Design review of a minibinder against a DUF2384 domain-containing protein

The target was a DUF2384 domain-containing protein from a Myxococcales bacterium, and the sequence used may represent one domain of it.

Target sequence: MATASAADLYHETYRLLGGVKTLKTRRRTPDAWVSLIRRGFRPSTLTAIADNTGVPVKSLLELISLPERTWARKSKKDEALSLPQSDRLYRIARAVARATEVFERRETAVDWLRTPNRALSGATPFAILDTEVGEEQVRTLLGRIEYGVYT

The site lay near the target's N-terminus and combined a helical face with a nearby arginine-rich loop. The binder was a helical protein of 69 residues.

Starting binder sequence: SEEEERERIYEEMLRLAREAQRLNQRLYAKIMGKLQGDFADLPLEEQREILEEIRREVEEERRRARRRR

In silico complex, binder last:
């Protein structure tokens, strides 16, 4: 059974990705996420997170390695994103949700995720979410900020 | 709209779970079990009924905690 904190994070991630309108399910449990990511998110999911976070569509495309021409075609045909692209988009949404918990303001959280960071050797937190190790680094840094290393 | 209400109910269930965690672990497990199961897929009227049941149970636990103090 997931903890209440984990369930809150799954729910906020679900909202950022557009909820039932884009994901076509009301379920946001771990098994539901595995299934959604494996099937591939619909193109509207990327538009939803852009709208909900203020991150430009072009920036999201770069972060998930989706060329603009491929995006245009997939959007026109409502063709699913690949599994790796869907997984990266999920990680981006989850990072925004978690950072918003820490900073208590979505705009501040997104700005932090978009800003080069010395603790990440000059990479932005968003840029290193393409690997599990990078995501772990972001998670650790947010934990340190939350528990008082920021003063 | 119905979907907006469903989302508000889900959020309230999460809030009640966090409160129950501080009050009564059996109640906490009950709420989390529903969220992990089929709650989100239930008809809206059933979601409303379950929410009201949980609200009453959490309130009773609040009252018990106040009486013990």
């Amino acid at each position: 059974m997931a903890t209440a904190s984990a369930a809150d994070l799954y729910h906020e991630t679900y909202r950022l990705l557009g909820g039932v309108k884009t994901l076509k399910t009301r379920r946001r449990t771990p098994d539901a996420w595995v299934s959604l990511i494996r099937r591939g998110f619909r193109p509207s999911t990327l538009t939803a997170i852009a709208d909900n976070t203020g991150v430009p569509v072009k920036s999201l495309l770069e972060l998930i390695s989706l060329p603009e021409r491929t995006w245009a075609r997939k959007s026109k045909k409502d063709e699913a994103l690949s599994l790796p692209q869907s997984d990266r988009l999920y990680r981006i949404a989850r990072a925004v949700a978690r950072a918003t918990e820490v900073f208590e303001r979505r705009e501040t959280a997104v700005d932090w995720l978009r800003t080069p960071n010395r603790a990440l050797s000059g990479a932005t937190p968003f840029a290193i979410l393409d690997t599990e190790v990078g995501e772990e680094q972001v998670r650790t840094l947010l934990g340190r900020i939350e528990y008082g290393v920021y003063t | 709209s119905e979907e907006e209400e469903r989302e508000r109910i889900y959020e309230e269930m999460l809030r009640l779970a966090r409160e129950a965690q501080r009050l009564n672990q059996r109640l906490y497990a009950k709420i989390m079990g529903k969220l992990q199961g089929d709650f989100a897929d239930l008809p809206l009227e059933e979601q409303r009924e379950i929410l009201e049941e949980i609200r009453r149970e959490v309130e009773e636990e609040r009252r018990r905690a106040r009486r013990r103090r």

At the outset, the binder's first helix ran past Ala7, Asp8, His11 and Arg15 on the target's helical face and also reached its Val20, Arg26 and Arg28. The second helix met the target's Ala4, Arg26 and Arg27. All structures and binding outcomes described here were computed, not measured. A script chose the mutations, and each design was built on and compared with the best one so far, called the working design. Mutations always refer to the binder.

Design 1. R6Y and L14F changed two residues in the first helix. Arg6 had rested against the target's Arg26 despite their like charges, and Leu14 against the target's Ala7 and His11. Predicted binding was far weaker, and the pair was dropped. No reliable binding pose emerged. A phenyl ring may have been too bulky for the leucine's place, but its effect could not be separated from that of the new tyrosine.

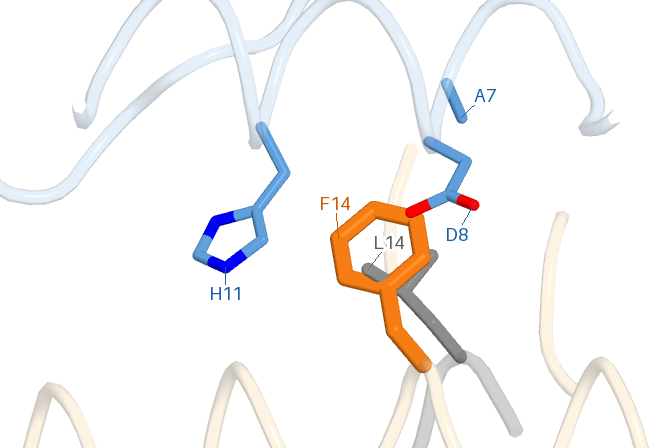
L14F is shown with the target's Ala7, Asp8 and His11, with the old side chain in gray, the new one in orange and target residues in blue. Only one of the repeated predictions is pictured each time, with dashes for its possible hydrogen bonds; only those that persist from model to model count as bonds in the text.

Design 2. Q36M replaced a second-helix glutamine that only grazed the target's Ala2 and Thr29. The design outperformed the start in silico and became the working design. Met36 packed against the target's Ala2 and Ala7. A flexible, nonpolar side chain probably suited these small methyl groups better than a polar amide did.

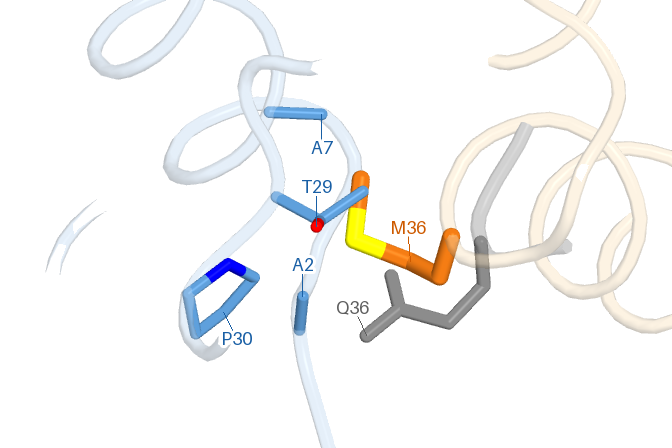
Q36M is shown with the target's Ala2, Ala7, Thr29 and Pro30.

Design 3. L14E and A40E put an acid on each helix. Leu14 had been lying against the target's Ala7, Asp8 and His11, and Ala40 against the target's Arg26. The combination was predicted to be severely damaging and was discarded. The binder could no longer be placed with confidence. Glu14 would have brought a negative charge into a packed spot beside the target's Asp8, a plausible cause, although Glu40 may have contributed.

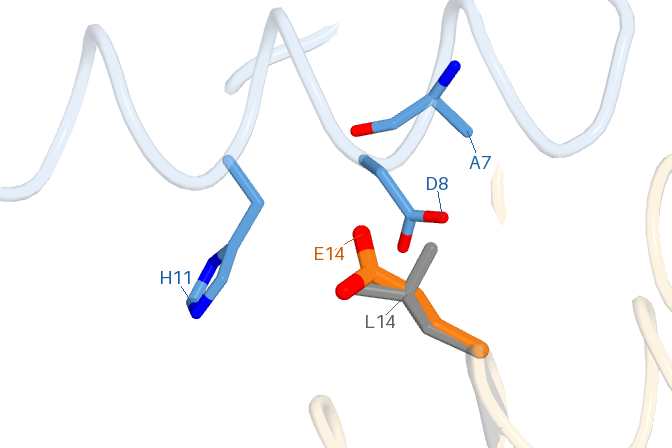
L14E, laid onto the earlier design's pose, is shown with the target's Ala7, Asp8 and His11.

Design 4. G37A added a methyl group in the second helix, where glycine had made only glancing contact with the target's Arg27 and Thr29. Predicted affinity was lower, so glycine stayed. Alanine brushed the same two residues just as lightly, and the contacts did not explain the loss.

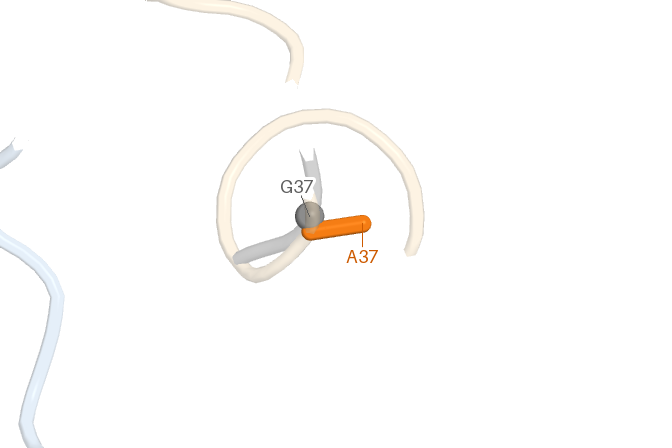
G37A is shown with no target residue close enough to be drawn.

Design 5. L14A, made alone, shortened the leucine that sat against the target's Ala7, Asp8 and His11. The design underperformed badly in silico and was set aside. It had no dependable pose. Alanine is nonpolar and favors helices, so the likely problem was the loss of the bulk with which leucine reached the target.

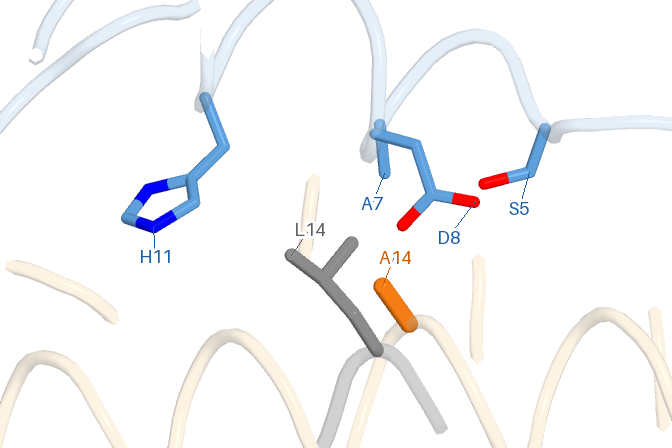
L14A is shown with the target's Ser5, Ala7, Asp8 and His11.

Design 6. E11D and D41E shortened one acid and lengthened another. Glu11 had packed against and hydrogen-bonded to the target's His11 while forming a salt bridge with its Arg15. Asp41 had packed and paired with the target's Arg27. The exchange was predicted to be tolerated, with essentially no change, and was not carried forward. Asp11 kept the hydrogen bond and salt bridge, but lost the packing and lay near the like charge of the target's Glu12. Glu41 preserved the contacts with Arg27, and the binder's Glu7 gained a salt bridge to the target's Arg15. Charge seemed to matter more than length, though opposing effects could have cancelled.

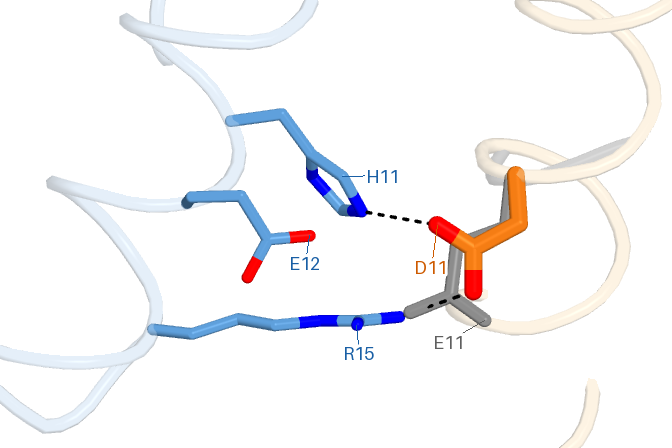
E11D is shown with the target's His11, Glu12 and Arg15.

Design 7. L14Y placed a large aromatic side chain where leucine had met the target's Ala7, Asp8 and His11. Predicted affinity fell sharply, and leucine was retained. No convincing pose was found. Together with the alanine and the earlier paired substitutions, this suggested a space that needed filling with a medium-sized nonpolar group and could not take a rigid ring.

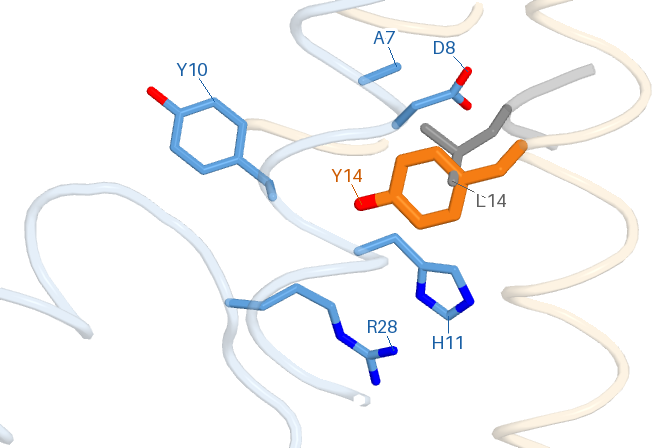
L14Y is shown with the target's Ala7, Asp8, Tyr10, His11 and Arg28.

Design 8. Y10M removed the first-helix tyrosine that packed against the target's His11 and Arg28. The mutation was predicted to be highly damaging and was not kept. The model gave no trustworthy placement for the binder. An aromatic ring offers a flat face to histidine and to arginine's guanidinium group, which a flexible methionine presumably could not reproduce.

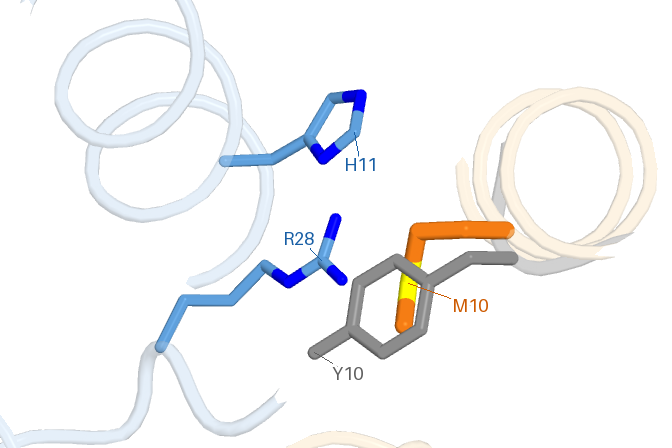
Y10M is shown with the target's His11 and Arg28.

Design 9. Y10H put a different ring in place of the same tyrosine, next to the target's His11 and Arg28. Predicted binding was much weaker, and the working design stood. The pose was again uncertain. Aromatic character alone appeared insufficient, perhaps because the smaller, more polar imidazole covered too little of the two target side chains.

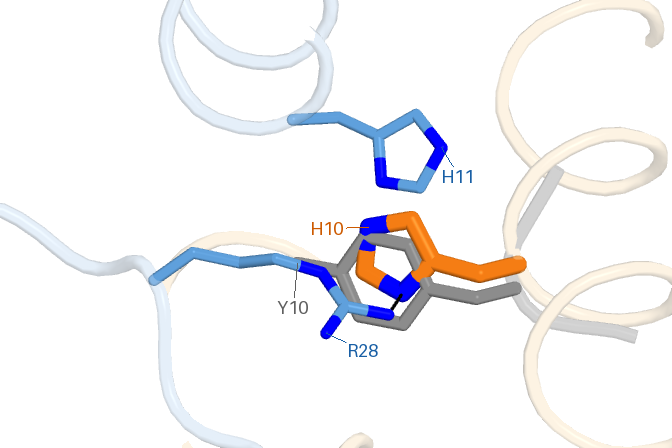
Y10H is shown with the target's His11 and Arg28.

Design 10. Q21E and A29E introduced two glutamates. Gln21, in the first helix, had only skimmed the target's Ala4, while Ala29, in the second, had no consistent target contact. The pair was predicted to be advantageous, and this became the working design, with Met36 retained. Glu21 still only skimmed Ala4 and Glu29 made no lasting contact, so direct interactions did not account for the gain. Longer-range electrostatics may have helped, but neither mutation could be credited individually.

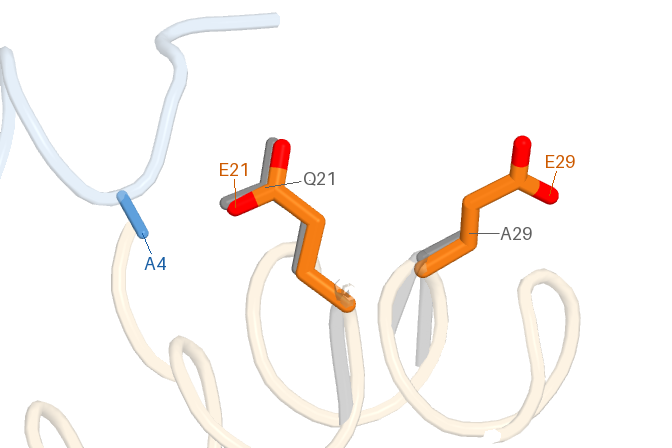
Q21E and A29E are shown with the target's Ala4.

Design 11. R26P and Y28F both altered the second helix. The binder's Arg26 had no persistent contact with the target, whereas Tyr28 packed on the target's Ala4 and hydrogen-bonded to its backbone. The modelled interface improved, and both mutations joined the working design. Pro26 stayed clear of the target, and Phe28 packed against its Thr3 and Ala4. The binder's Glu21 now hydrogen-bonded to the Ala4 backbone, and its Arg18 packed on that alanine. Met32 shifted from the target's Ala4 to Ala2, which Met36 released. Removing the hydroxyl may have let Glu21 take over the backbone bond, and proline may have stiffened the start of the helix, but the two were not tested separately.

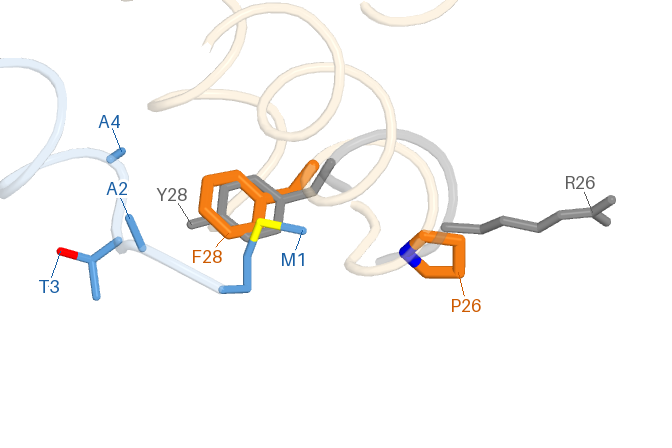
Y28F and R26P are shown with the target's Met1, Ala2, Thr3 and Ala4.

Design 12. Y10F and E21V removed two polar groups from the first helix. Tyr10 had packed against the target's His11 and Arg28, and Glu21 had bonded to the backbone of its Ala4. The modelled interface deteriorated greatly, and neither mutation was kept. Phe10 retained both packing partners, but Val21 made no stable contact. The binder's Arg18 lost the target's Ala4, and its Glu29 and Met32 lost their packing on the target's Met1, despite new contacts from Leu14 and Met36. A loosened hold on the N-terminus was a likely cause, though the missing tyrosine hydroxyl could also have mattered.

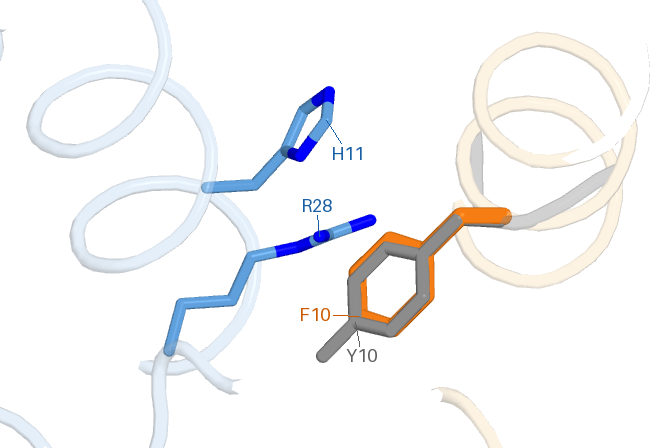
Y10F is shown with the target's His11 and Arg28.

Design 13. E21R reversed the charge of the residue bonded to the target's Ala4 backbone. The design underperformed in silico, so Glu21 remained. Arg21 bonded to the backbone of the target's Thr3 instead. The binder's Phe28 lost its packing on Thr3 and Ala4, and its Arg18 lost Ala4, while Leu14, Met32 and Met36 picked up other contacts. Glutamate accepts hydrogen bonds whereas arginine donates them, so the switch probably required a less favorable arrangement of the target's N-terminus.

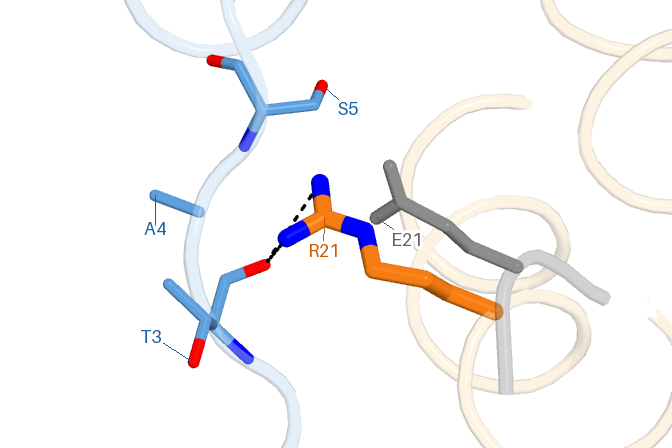
E21R is shown with the target's Thr3, Ala4 and Ser5.

Design 14. E21M and A40I introduced nonpolar side chains where Glu21 had bonded to the target's Ala4 backbone and Ala40 had touched the target's Arg26. Predicted affinity was far lower, and the design was abandoned. Met21 only brushed the target's Met1, Thr3 and Ala4, while Ile40 packed on its Arg26 and Arg27. The binder's Leu14 and Met36 gained contacts, but Glu11 lost its salt bridge to the target's Arg15, and Arg18 and Glu29 lost packing at the N-terminus. The missing backbone bond may have been responsible, or the bulkier isoleucine may have displaced the binder.

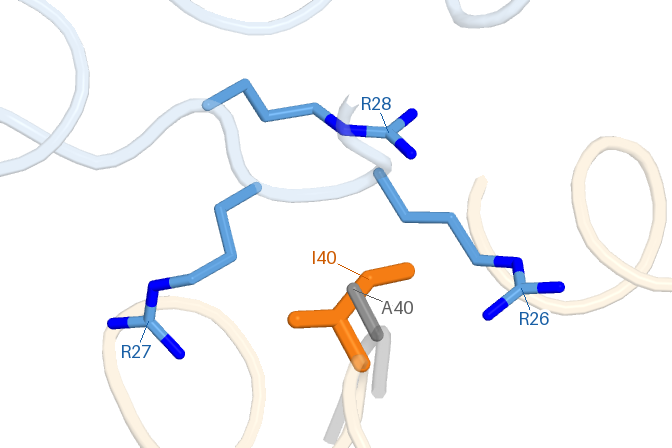
A40I is shown with the target's Arg26, Arg27 and Arg28.

Design 15. L35F enlarged a second-helix residue that was only just in reach of the target's Thr29. Predicted binding was about the same, and the working design was unchanged. Phe35 remained as marginal as the leucine. The binder's Met36 gained packing on the target's Thr29 and Pro30, while its Glu29 lost the target's Met1. Position 35 seemed too peripheral for the extra bulk to matter.

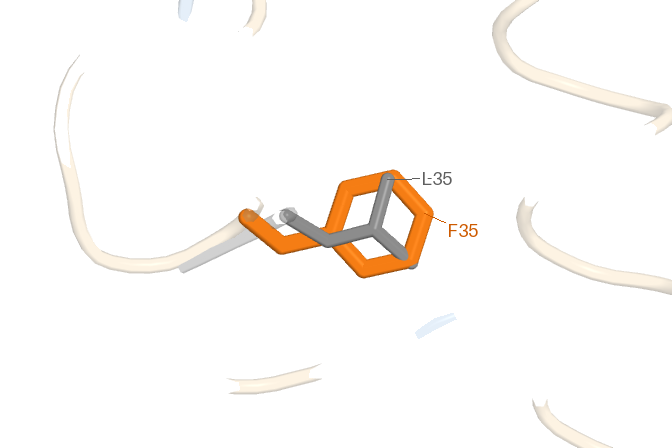
L35F is shown with no target residue near enough to be drawn.

Design 16. Y10D and G33M replaced the tyrosine packed against the target's His11 and Arg28 and a second-helix glycine that grazed the target's Met1. In silico, the design underperformed by a wide margin and was dropped. No credible pose remained. Aspartate might in principle pair with Arg28, but it lacks the ring's broad surface. That reading agreed with the methionine and histidine results at position 10, although a contribution from Met33 could not be excluded.

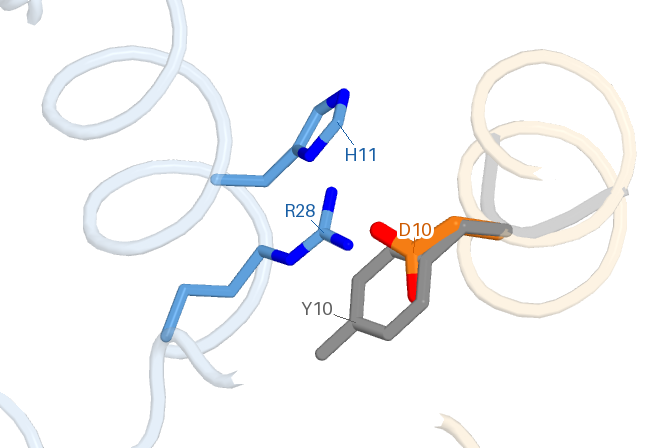
Y10D, laid onto the earlier design's pose, is shown with the target's His11 and Arg28.

Design 17. R18G and E21N changed adjacent turns of the first helix. Arg18 had packed on the target's Ala4 and Asp8 and formed a salt bridge with the latter, and Glu21 had bonded to the Ala4 backbone. The pair was predicted to be very damaging and was not adopted. Neither new residue held a contact with the target, and the binder's Glu29 and Met32 came away from the target's Met1. Losing two polar anchors together was the probable cause, and glycine may also have destabilized the helix.

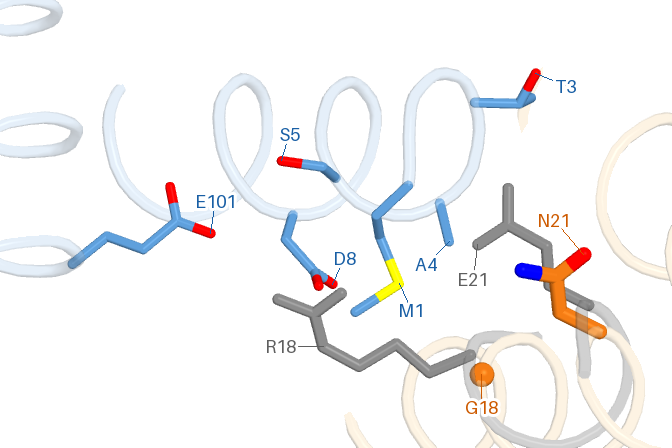
R18G and E21N are shown with the target's Met1, Thr3, Ala4, Ser5, Asp8 and Glu101.

Design 18. E11K and L35M replaced the glutamate that engaged the target's His11 and Arg15 and the leucine at the fringe of its Thr29. The modelled interface deteriorated markedly, and both mutations were left behind. Lys11 hardly reached His11, and the hydrogen bond and salt bridge were gone. Met35 remained peripheral, while the binder's Met36 gained the target's Thr29 and its Met32 lost the target's Ala2. Because position 35 had tolerated phenylalanine, a positive charge facing Arg15 was the likelier cause, though it was not isolated.

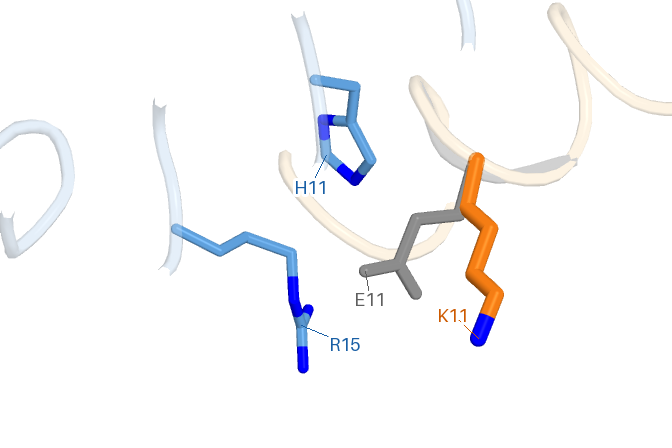
E11K is shown with the target's His11 and Arg15.

The best design overall was design 11, which carried Q21E, R26P, Y28F, A29E and Q36M. It far outperformed the starting binder in silico, and its interface was predicted with confidence.

Final binder sequence: SEEEERERIYEEMLRLAREAERLNQPLFEKIMGKLMGDFADLPLEEQREILEEIRREVEEERRRARRRR

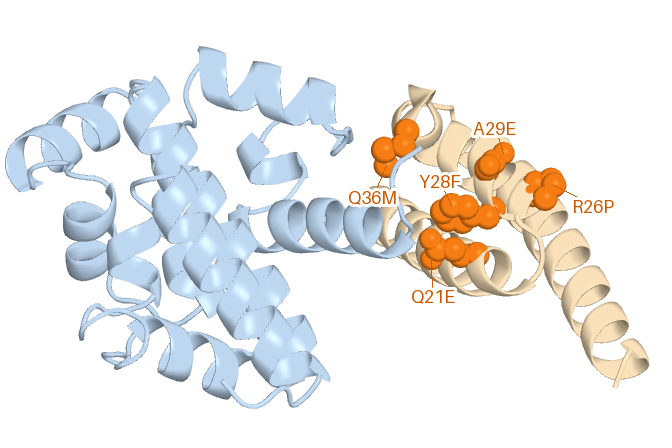
The final complex is shown with the target in pale blue, the binder in pale orange and the side chains that differ from the start as orange spheres.

The predictions favored a core built on two first-helix positions of the binder: tyrosine at 10, against the target's His11 and Arg28, and leucine at 14, against its Ala7 and His11. Smaller or non-aromatic residues at 10 were disfavored, as were smaller or aromatic ones at 14. Phenylalanine at 10 and glutamate at 14 appeared only alongside other mutations, in designs with much weaker predicted binding.

Around that core, the models favored complementary polar groups on the binder: an acid at 11 for the target's His11 and Arg15, arginine at 18 for its Asp8, and glutamate at 21 for its Ala4 backbone. The binder's Glu3 and Glu7 also paired with the target's Arg26 and Arg28, though neither was varied. On the second helix, the predictions favored nonpolar packing against the target's N-terminal residues from Phe28, Met32 and Met36, of which only Met36 was tested alone. Position 35 had latitude, and 41 appeared to accept either acid. The predictions argued against adding a methyl group at 37, placing a positive charge at 11 or 21, or trading polar anchors for nonpolar side chains.